# Nanobody design against a gammaproteobacterial HPt domain

The starting design was a 113-residue nanobody (VHH) that sat against a mostly helical surface of its target, an HPt domain-containing protein from Gammaproteobacteria. All structures and outcomes here were predicted computationally, and none was measured in an experiment.

Target sequence: MNAVMKVIDKDLALQRAGGNAQLAAELFTMLLRELPQQRAGIEAALAAGDYPALQHLVHKLNGSATYCGVPALKAAADSLESALKRGETGVAVSGVATIVEEIERVLRQAA

Starting nanobody: QVQLVESGGGLVQPGRSLRLSCAASGYTVSQFEMAWYRQAPGKQRELVASIYPSGSTDYADSVKGRFTISRDNGKNTVYLQMNSLKPEDTAVYYCNVIGFSYWGQGTQVTVSS

Predicted complex (target, then binder):
């Protein structure tokens, strides 16, 4: 249980950007701009049962989440990506639901 | 400012090789998952190869064994060595950071007899 995992962690974002505050802010701003489209794409891939597309989209999200100080979203994306790489598509519905919830939490807290 | 500049494309015959370069400024390529993408006319951009901070690599099935992604941290540059080129490799090639939209102009690769 990771009850202490932050939605947004600015110190982590700065650390992942190599101490470059301007870069950290640019990456976070880009994440916020892209998250609605990424959410929509992930939901569409799940609805279509297109698991290769879902894995690709979750990999992209996992990559951006790694660097933007969004540890709860990162954990959700990493968990689903790992399962998809193992062929465990049975968890896709619940995994996407968690990702969507964490995307919405980031968008609300940044607003 | 983050900038990515692709170069090294050209017109070549099938079976030949090209090496693409991606010069980055504004961040350190070794800290991020860097990737090469390509976009053929009328198609969506697709991931071709990636290199992780660890140095581990991943490839699309269509290019495995023919393409090699690498980087030179001293030059802050990522490379794509493309061997045994086929007409279906014809596309504009882009580099980027996985998850972000720092798209440059790309570099055209045309494989034609």
């Amino acid at each position: 249980m990771n009850a202490v995992m932050k939605v947004i962690d600015k110190d982590l974002a700065l650390q992942r950007a190599g101490g470059n505050a301007q870069l950290a802010a640019e990456l976070f701003t880009m994440l916020l701009r892209e998250l609605p489209q990424q959410r929509a794409g992930i939901e569409a891939a799940l609805a279509a049962g297109d698991y290769p597309a879902l894995q690709h989209l979750v990999h992209k999200l996992n990559g951006s989440a790694t660097y933007c100080g969004v540890p709860a979203l990162k954990a959700a994306a990493d968990s689903l990506e790992s399962a998809l790489k193992r062929g465990e598509t049975g968890v896709a519905v619940s995994g996407v639901a968690t990702i969507v919830e964490e995307i919405e939490r980031v968008l609300r807290q940044a607003a | 400012q983050v900038q990515l500049v692709e170069s090294g494309g050209g017109l070549v015959q099938p079976g030949r090789s090209l090496r693409l370069s991606c010069a980055a400024s504004g961040y350190t390529v070794s800290q991020f998952e860097m990737a090469w993408y390509r976009q053929a006319p009328g198609k969506q951009r697709e991931l071709v190869a990636s290199i992780y901070p660890s140095g581990s690599t991943d490839y699309a099935d269509s290019v495995k064994g023919r393409f090699t992604i690498s980087r030179d941290n001293g030059k802050n540059t990522v490379y794509l060595q493309m061997n045994s080129l086929k007409p279906e490799d014809t596309a504009v090639y882009y580099c980027n950071v996985i998850g972000f939209s720092y798209w440059g102009q790309g570099t055209q690769v045309t494989v034609s007899s």

Residues are numbered sequentially along each chain, without an antibody numbering scheme. In CDR1, the binder's Tyr27 lay against target Leu23 and its Phe32 against Leu27 and Tyr67. Binder Gln31 and Glu33 made backbone hydrogen bonds with that same tyrosine. Target His59 was hydrogen-bonded to Glu33 and touched by Tyr52 of CDR2 and Ile98 of CDR3. Further along CDR3, Phe100 nestled among target Leu27, Met30, Ser64, Tyr67 and Cys68, while Tyr102 covered Leu27 and Met30.

A script chose the mutations, which always refer to the binder. Each trial was built on and compared with the parent, the best design up to that point.

## Trial 1

Combining Q31T, F100M and S101I gave a much poorer predicted binder. No reliable pose emerged, so the new contacts were unknown. Losing the Phe100 ring from its largely hydrophobic site was a plausible cause, but could not be separated from the other changes.

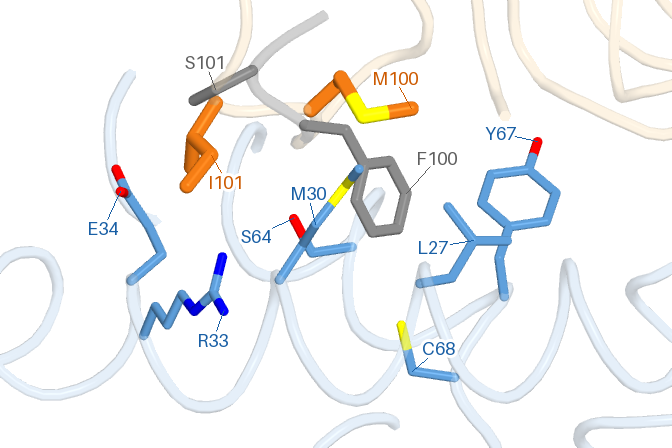
F100M and S101I near target Leu27, Met30, Glu34 and Tyr67, with old side chains gray, new ones orange and target residues blue. Only one of the repeated predictions is pictured each time, with dashes for its possible hydrogen bonds; some don't hold up in repeat predictions, and the text doesn't count them.

## Trial 2

With F100H alone, predicted binding was far weaker, and the binder could not be placed with confidence. Histidine kept a flat ring, but a smaller and more polar one. The site lined by target Leu27, Met30 and Cys68 apparently needed more nonpolar surface.

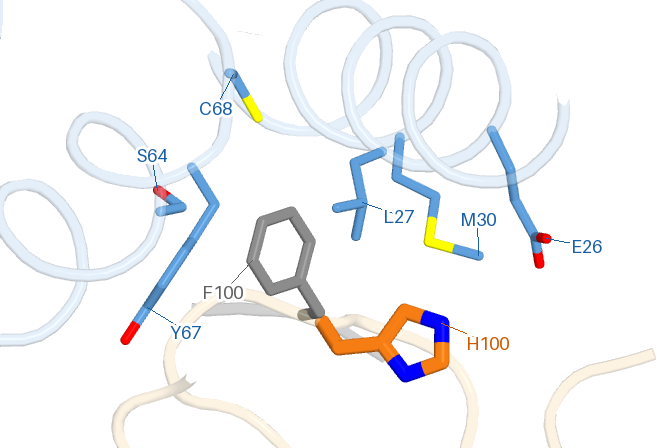
F100H among target Leu27, Met30, Tyr67 and Cys68.

## Trial 3

G26I, in CDR1, ranked lower than the parent. The glycine had only grazed target Asn20 and Leu23, and the variant's pose was uncertain. A branched side chain may have crowded the loop or restricted its backbone.

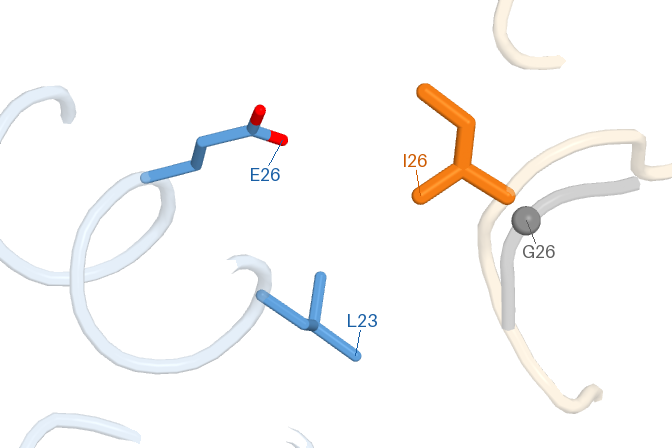
G26I near target Leu23 and Glu26.

## Trial 4

The F32I, S101V and Y102F variant ranked far lower and lacked a dependable pose. It altered both binder aromatics flanking Phe100 on target Leu27, and removed a serine hydroxyl near target Glu34. Which change mattered was unresolved.

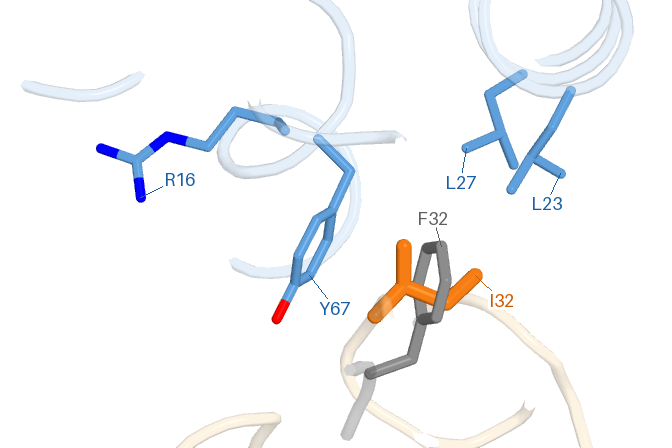
F32I near target Leu23, Leu27 and Tyr67.

## Trial 5

Y27T with Y102N weakened predicted binding. The two tyrosines had covered target Leu23, Leu27 and Met30. Small polar replacements probably suited that greasy surface less well, though no trustworthy pose was available to show it.

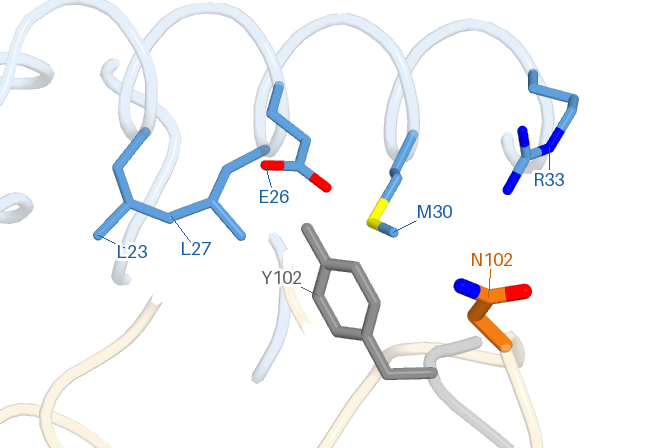
Y102N near target Leu27 and Met30.

## Trial 6

Y102I produced a better predicted binder and became the parent. The tyrosine had touched target Leu27 and Met30, whereas the isoleucine rested on Met30 alone. The shorter reach did not itself explain the gain, but a compact aliphatic group may have fitted the methionine more comfortably.

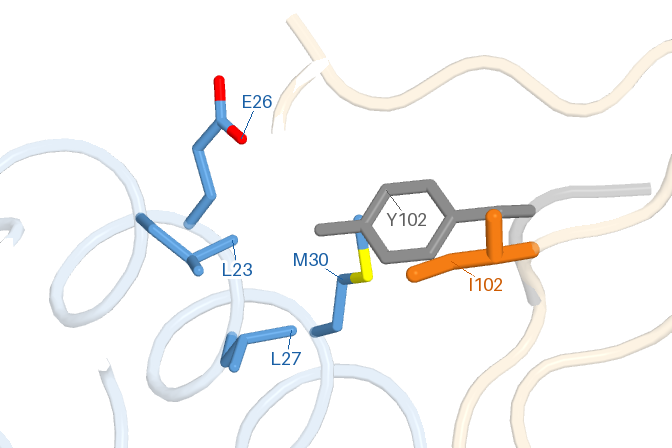
Y102I near target Leu27 and Met30.

## Trial 7

I98A left predicted binding about the same, and the parent was retained. In that parent, Ile98 only brushed target His59, Lys60, Gly63 and Ser64. The alanine formed a backbone-to-backbone hydrogen bond with Ser64 and lay against Tyr67, suggesting that less bulk let CDR3 approach more closely.

Binder Phe100 exchanged target Tyr67 for Leu31, while the hydrogen bonds from binder Gln31 to Tyr67 and binder Ser101 to target Glu34 disappeared. Gains and losses seemed to cancel.

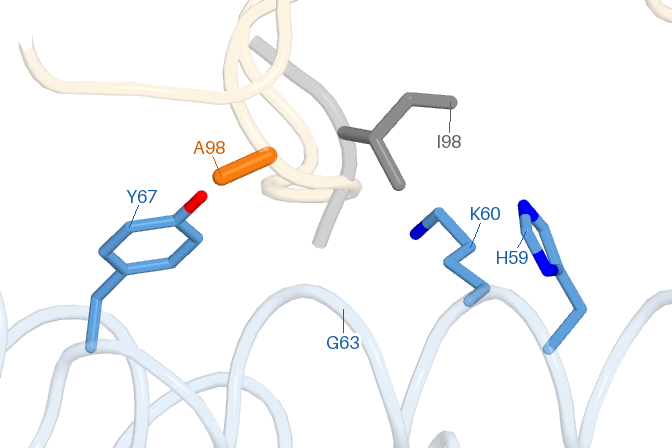
I98A near target His59, Lys60, Gly63 and Tyr67.

## Trial 8

After F32Y, P53I and F100M, predicted binding was much weaker, with no settled pose. The set added a hydroxyl to a ring lying on target leucines, replaced a CDR2 proline at the fringe of target Tyr67, and removed the ring at 100. F100M had also featured in trial 1, which made it a suspect without isolating it.

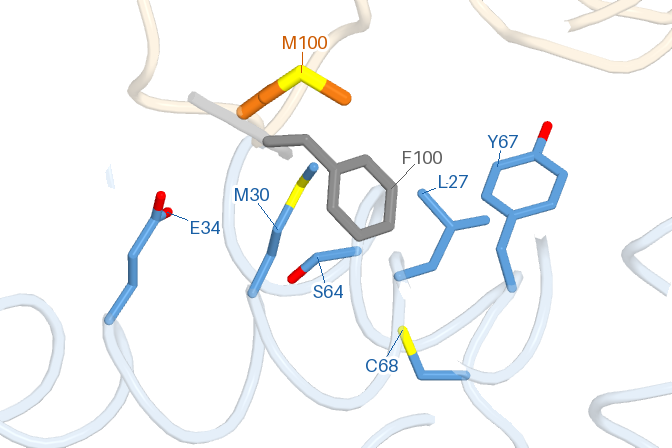
F100M near target Leu27, Met30 and Tyr67, with the variant laid onto the earlier design's pose.

## Trial 9

Q31L ranked level with the parent and was not adopted. Leucine preserved the backbone hydrogen bond to target Tyr67, consistent with a contact that did not need the glutamine side chain.

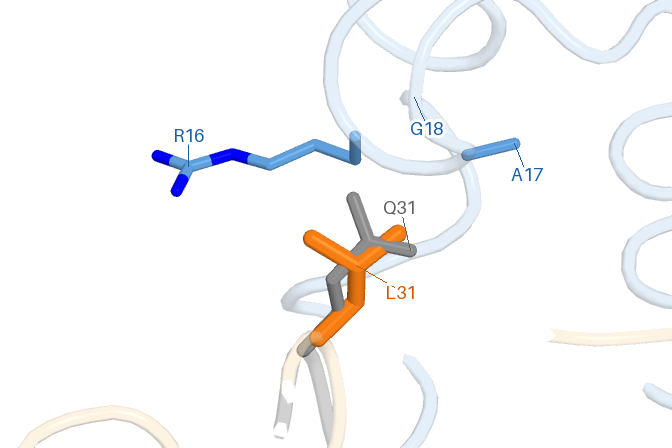
Q31L near target Arg16, Ala17 and Gly18.

## Trial 10

Pairing I98A with G99S made no appreciable difference to the ranking, so the parent stayed. Ala98 behaved as in trial 7. Where binder Gly99 had only skimmed the target, serine lay against Lys60 and made a backbone hydrogen bond with it. The framework's Val2 also reached target Glu26, but the losses seen in trial 7 recurred.

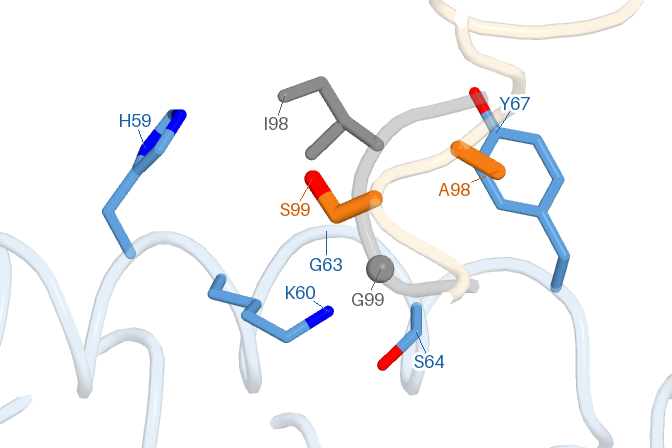
I98A and G99S near target Lys60, Gly63, Ser64 and Tyr67.

## Trial 11

When Q31L, I98A and G99S were combined, predicted binding was stronger, and all three were carried forward. Binder Ala98 and Ser99 again made backbone hydrogen bonds to target Ser64 and Lys60, and Phe100 shifted from target Tyr67 toward Leu31. The binder's own Leu31 lacked the glutamine's bond to Tyr67 and sat loosely by target Arg16, Ala17 and Gly18.

Neither Q31L nor the CDR3 pair had helped separately. Perhaps leucine suited position 31 better once CDR3 had resettled, but its light contacts offered no clear explanation.

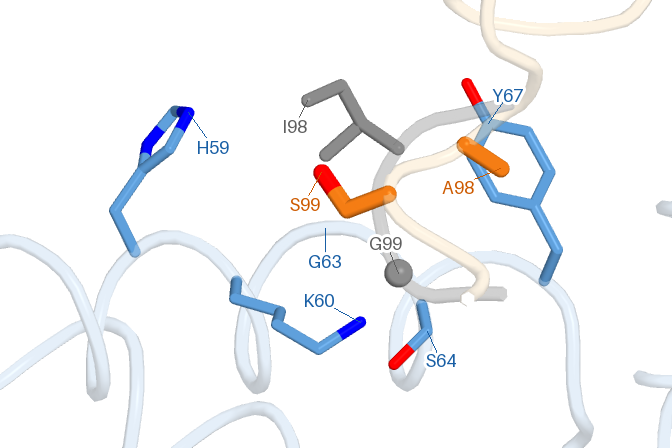
I98A and G99S beside target Lys60, Ser64 and Tyr67.

## Trial 12

Y27E was a poorer predicted binder. Tyrosine had covered target Leu23, while glutamate, a charged residue ill suited to that role, found no steady partner. Binder Leu31 gained contacts with target Ala17, Gly18 and Tyr67, but Glu33 lost its bond to Tyr67 and Ala98 let go of both Ser64 and Tyr67. The effect thus seemed to spread from CDR1 to CDR3.

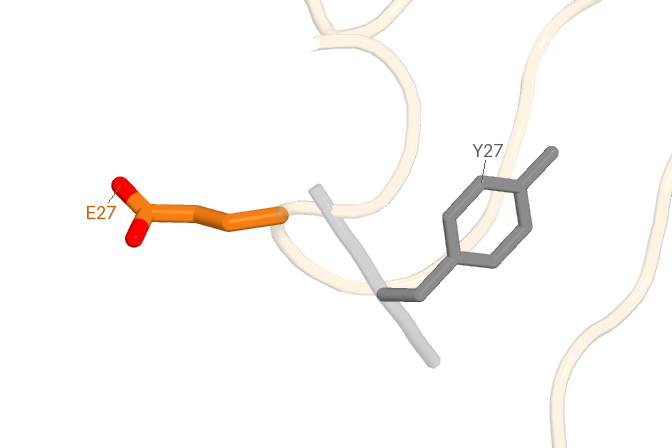
Y27E, with the old binder laid onto the new pose and no target residue close enough to be drawn.

## Trial 13

Together, G26S, A98G and S101D ranked far lower. Binder Ser26 remained peripheral. Gly98 kept the backbone bond to target Ser64 but, lacking a methyl group, no longer rested on Tyr67. Ser101 had hydrogen-bonded to target Lys60; aspartate lost that bond and put a negative charge beside target Glu34, although the backbone bond to Glu34 survived. Repulsion was a likely contributor, but was not tested alone.

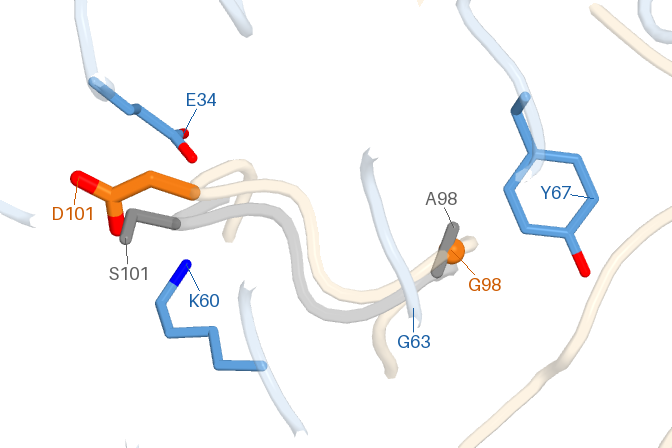
A98G and S101D near target Glu34, Lys60 and Tyr67.

## Trial 14

P53F, S101F and I102T yielded a far poorer predicted binder whose placement was unreliable. A bulky ring replaced the serine bridging target Glu34 and Lys60, and a more polar residue replaced the isoleucine on Met30. Either could have hurt, as could the CDR2 change.

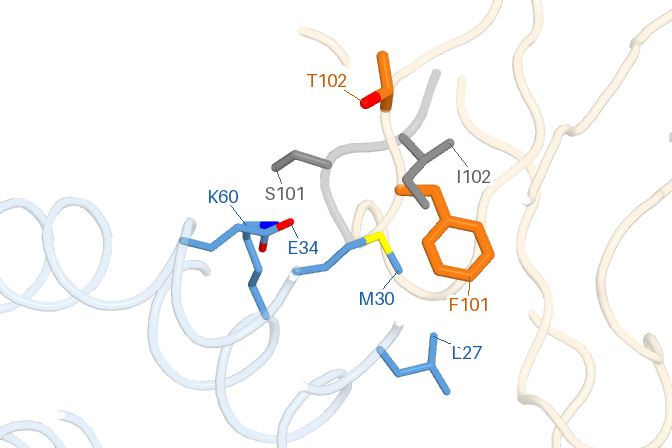
S101F and I102T near target Met30, Glu34 and Lys60, with the variant laid onto the earlier design's pose.

## Trial 15

Predicted binding was weaker with S99V. Valine leaned on target Gly63 and Tyr67 and gave up the serine's hold on Lys60. Binder Phe100 regained Tyr67, but the backbone bonds of binder Ala98 to Ser64 and Glu33 to Tyr67 were lost. The branched side chain probably displaced a closely fitted loop.

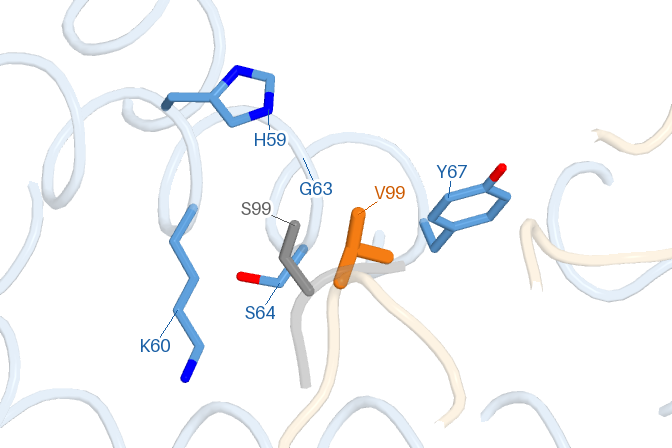
S99V near target Lys60, Gly63, Ser64 and Tyr67.

## Trial 16

Y27F with F32L ranked far higher and became the parent. Binder Phe27 still covered target Leu23, now without a hydroxyl. Leu32 kept Phe32's contacts with target Leu27 and Tyr67 but no longer reached Leu23. Elsewhere, binder Leu31 settled on target Gly18, Glu33 on Tyr67 and Phe100 on Glu34. The slightly smaller side chains may have allowed a snugger fit, though the credit belonged to the pair.

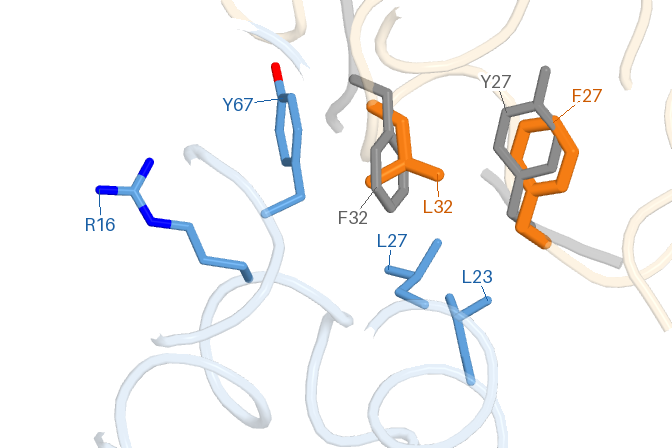
Y27F and F32L near target Leu23, Leu27 and Tyr67.

## Trial 17

With P53V, F100V and S101Q, predicted binding was much weaker and no convincing pose was found. Valine was probably too short to span Phe100's site, and glutamine may have been too long between target Glu34 and Lys60. Neither effect was separable from the loss of binder Pro53.

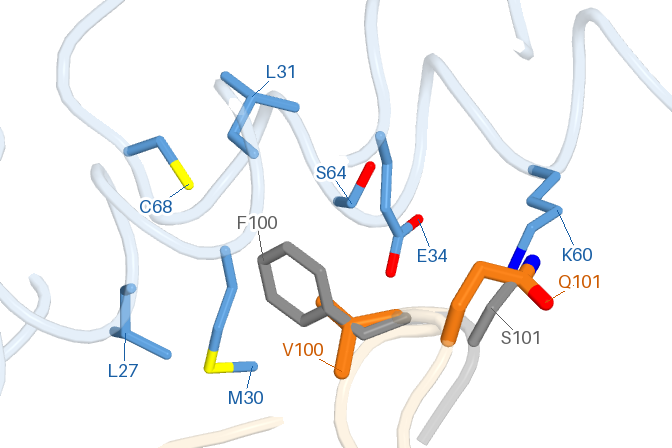
F100V and S101Q near target Met30, Glu34, Lys60 and Cys68, with the variant laid onto the earlier design's pose.

## The final design

The best design came from trial 16 and carried Y27F, Q31L, F32L, I98A, G99S and Y102I. It ranked far higher than the start, and its interface was predicted with confidence.

Final nanobody: QVQLVESGGGLVQPGRSLRLSCAASGFTVSLLEMAWYRQAPGKQRELVASIYPSGSTDYADSVKGRFTISRDNGKNTVYLQMNSLKPEDTAVYYCNVASFSIWGQGTQVTVSS

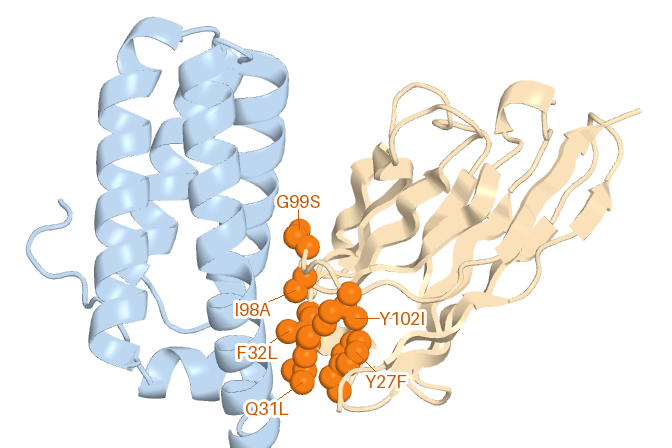
The whole final complex, with the target pale blue, the binder pale orange and side chains that differ from the start as orange spheres.

## What the target wants from a binder

The predictions favored a large hydrophobic ring at binder position 100, set among target Leu27, Met30, Leu31, Glu34, Ser64 and Cys68. Every variant lacking Phe100 ranked far lower, although only histidine was tested alone. Around it, they favored nonpolar side chains: Phe27 on target Leu23, Leu32 on Leu27 and Tyr67, and Ile102 on Met30. Leucine at 31, by target Gly18, helped only in combination.

Small residues suited the rest of the CDR3 contact. Ala98 and Ser99 came close enough for backbone hydrogen bonds with target Ser64 and Lys60, and Ser101 bridged Glu34 and Lys60. Binder Glu33 on target Tyr67 and Val2 on Glu26 completed the interface but were never varied.

The predictions disfavored glutamate at 27, isoleucine at 26 and valine at 99. With less certainty, since these changes came only in groups, they also argued against replacing Pro53 or putting bulk or negative charge at 101, beside target Glu34.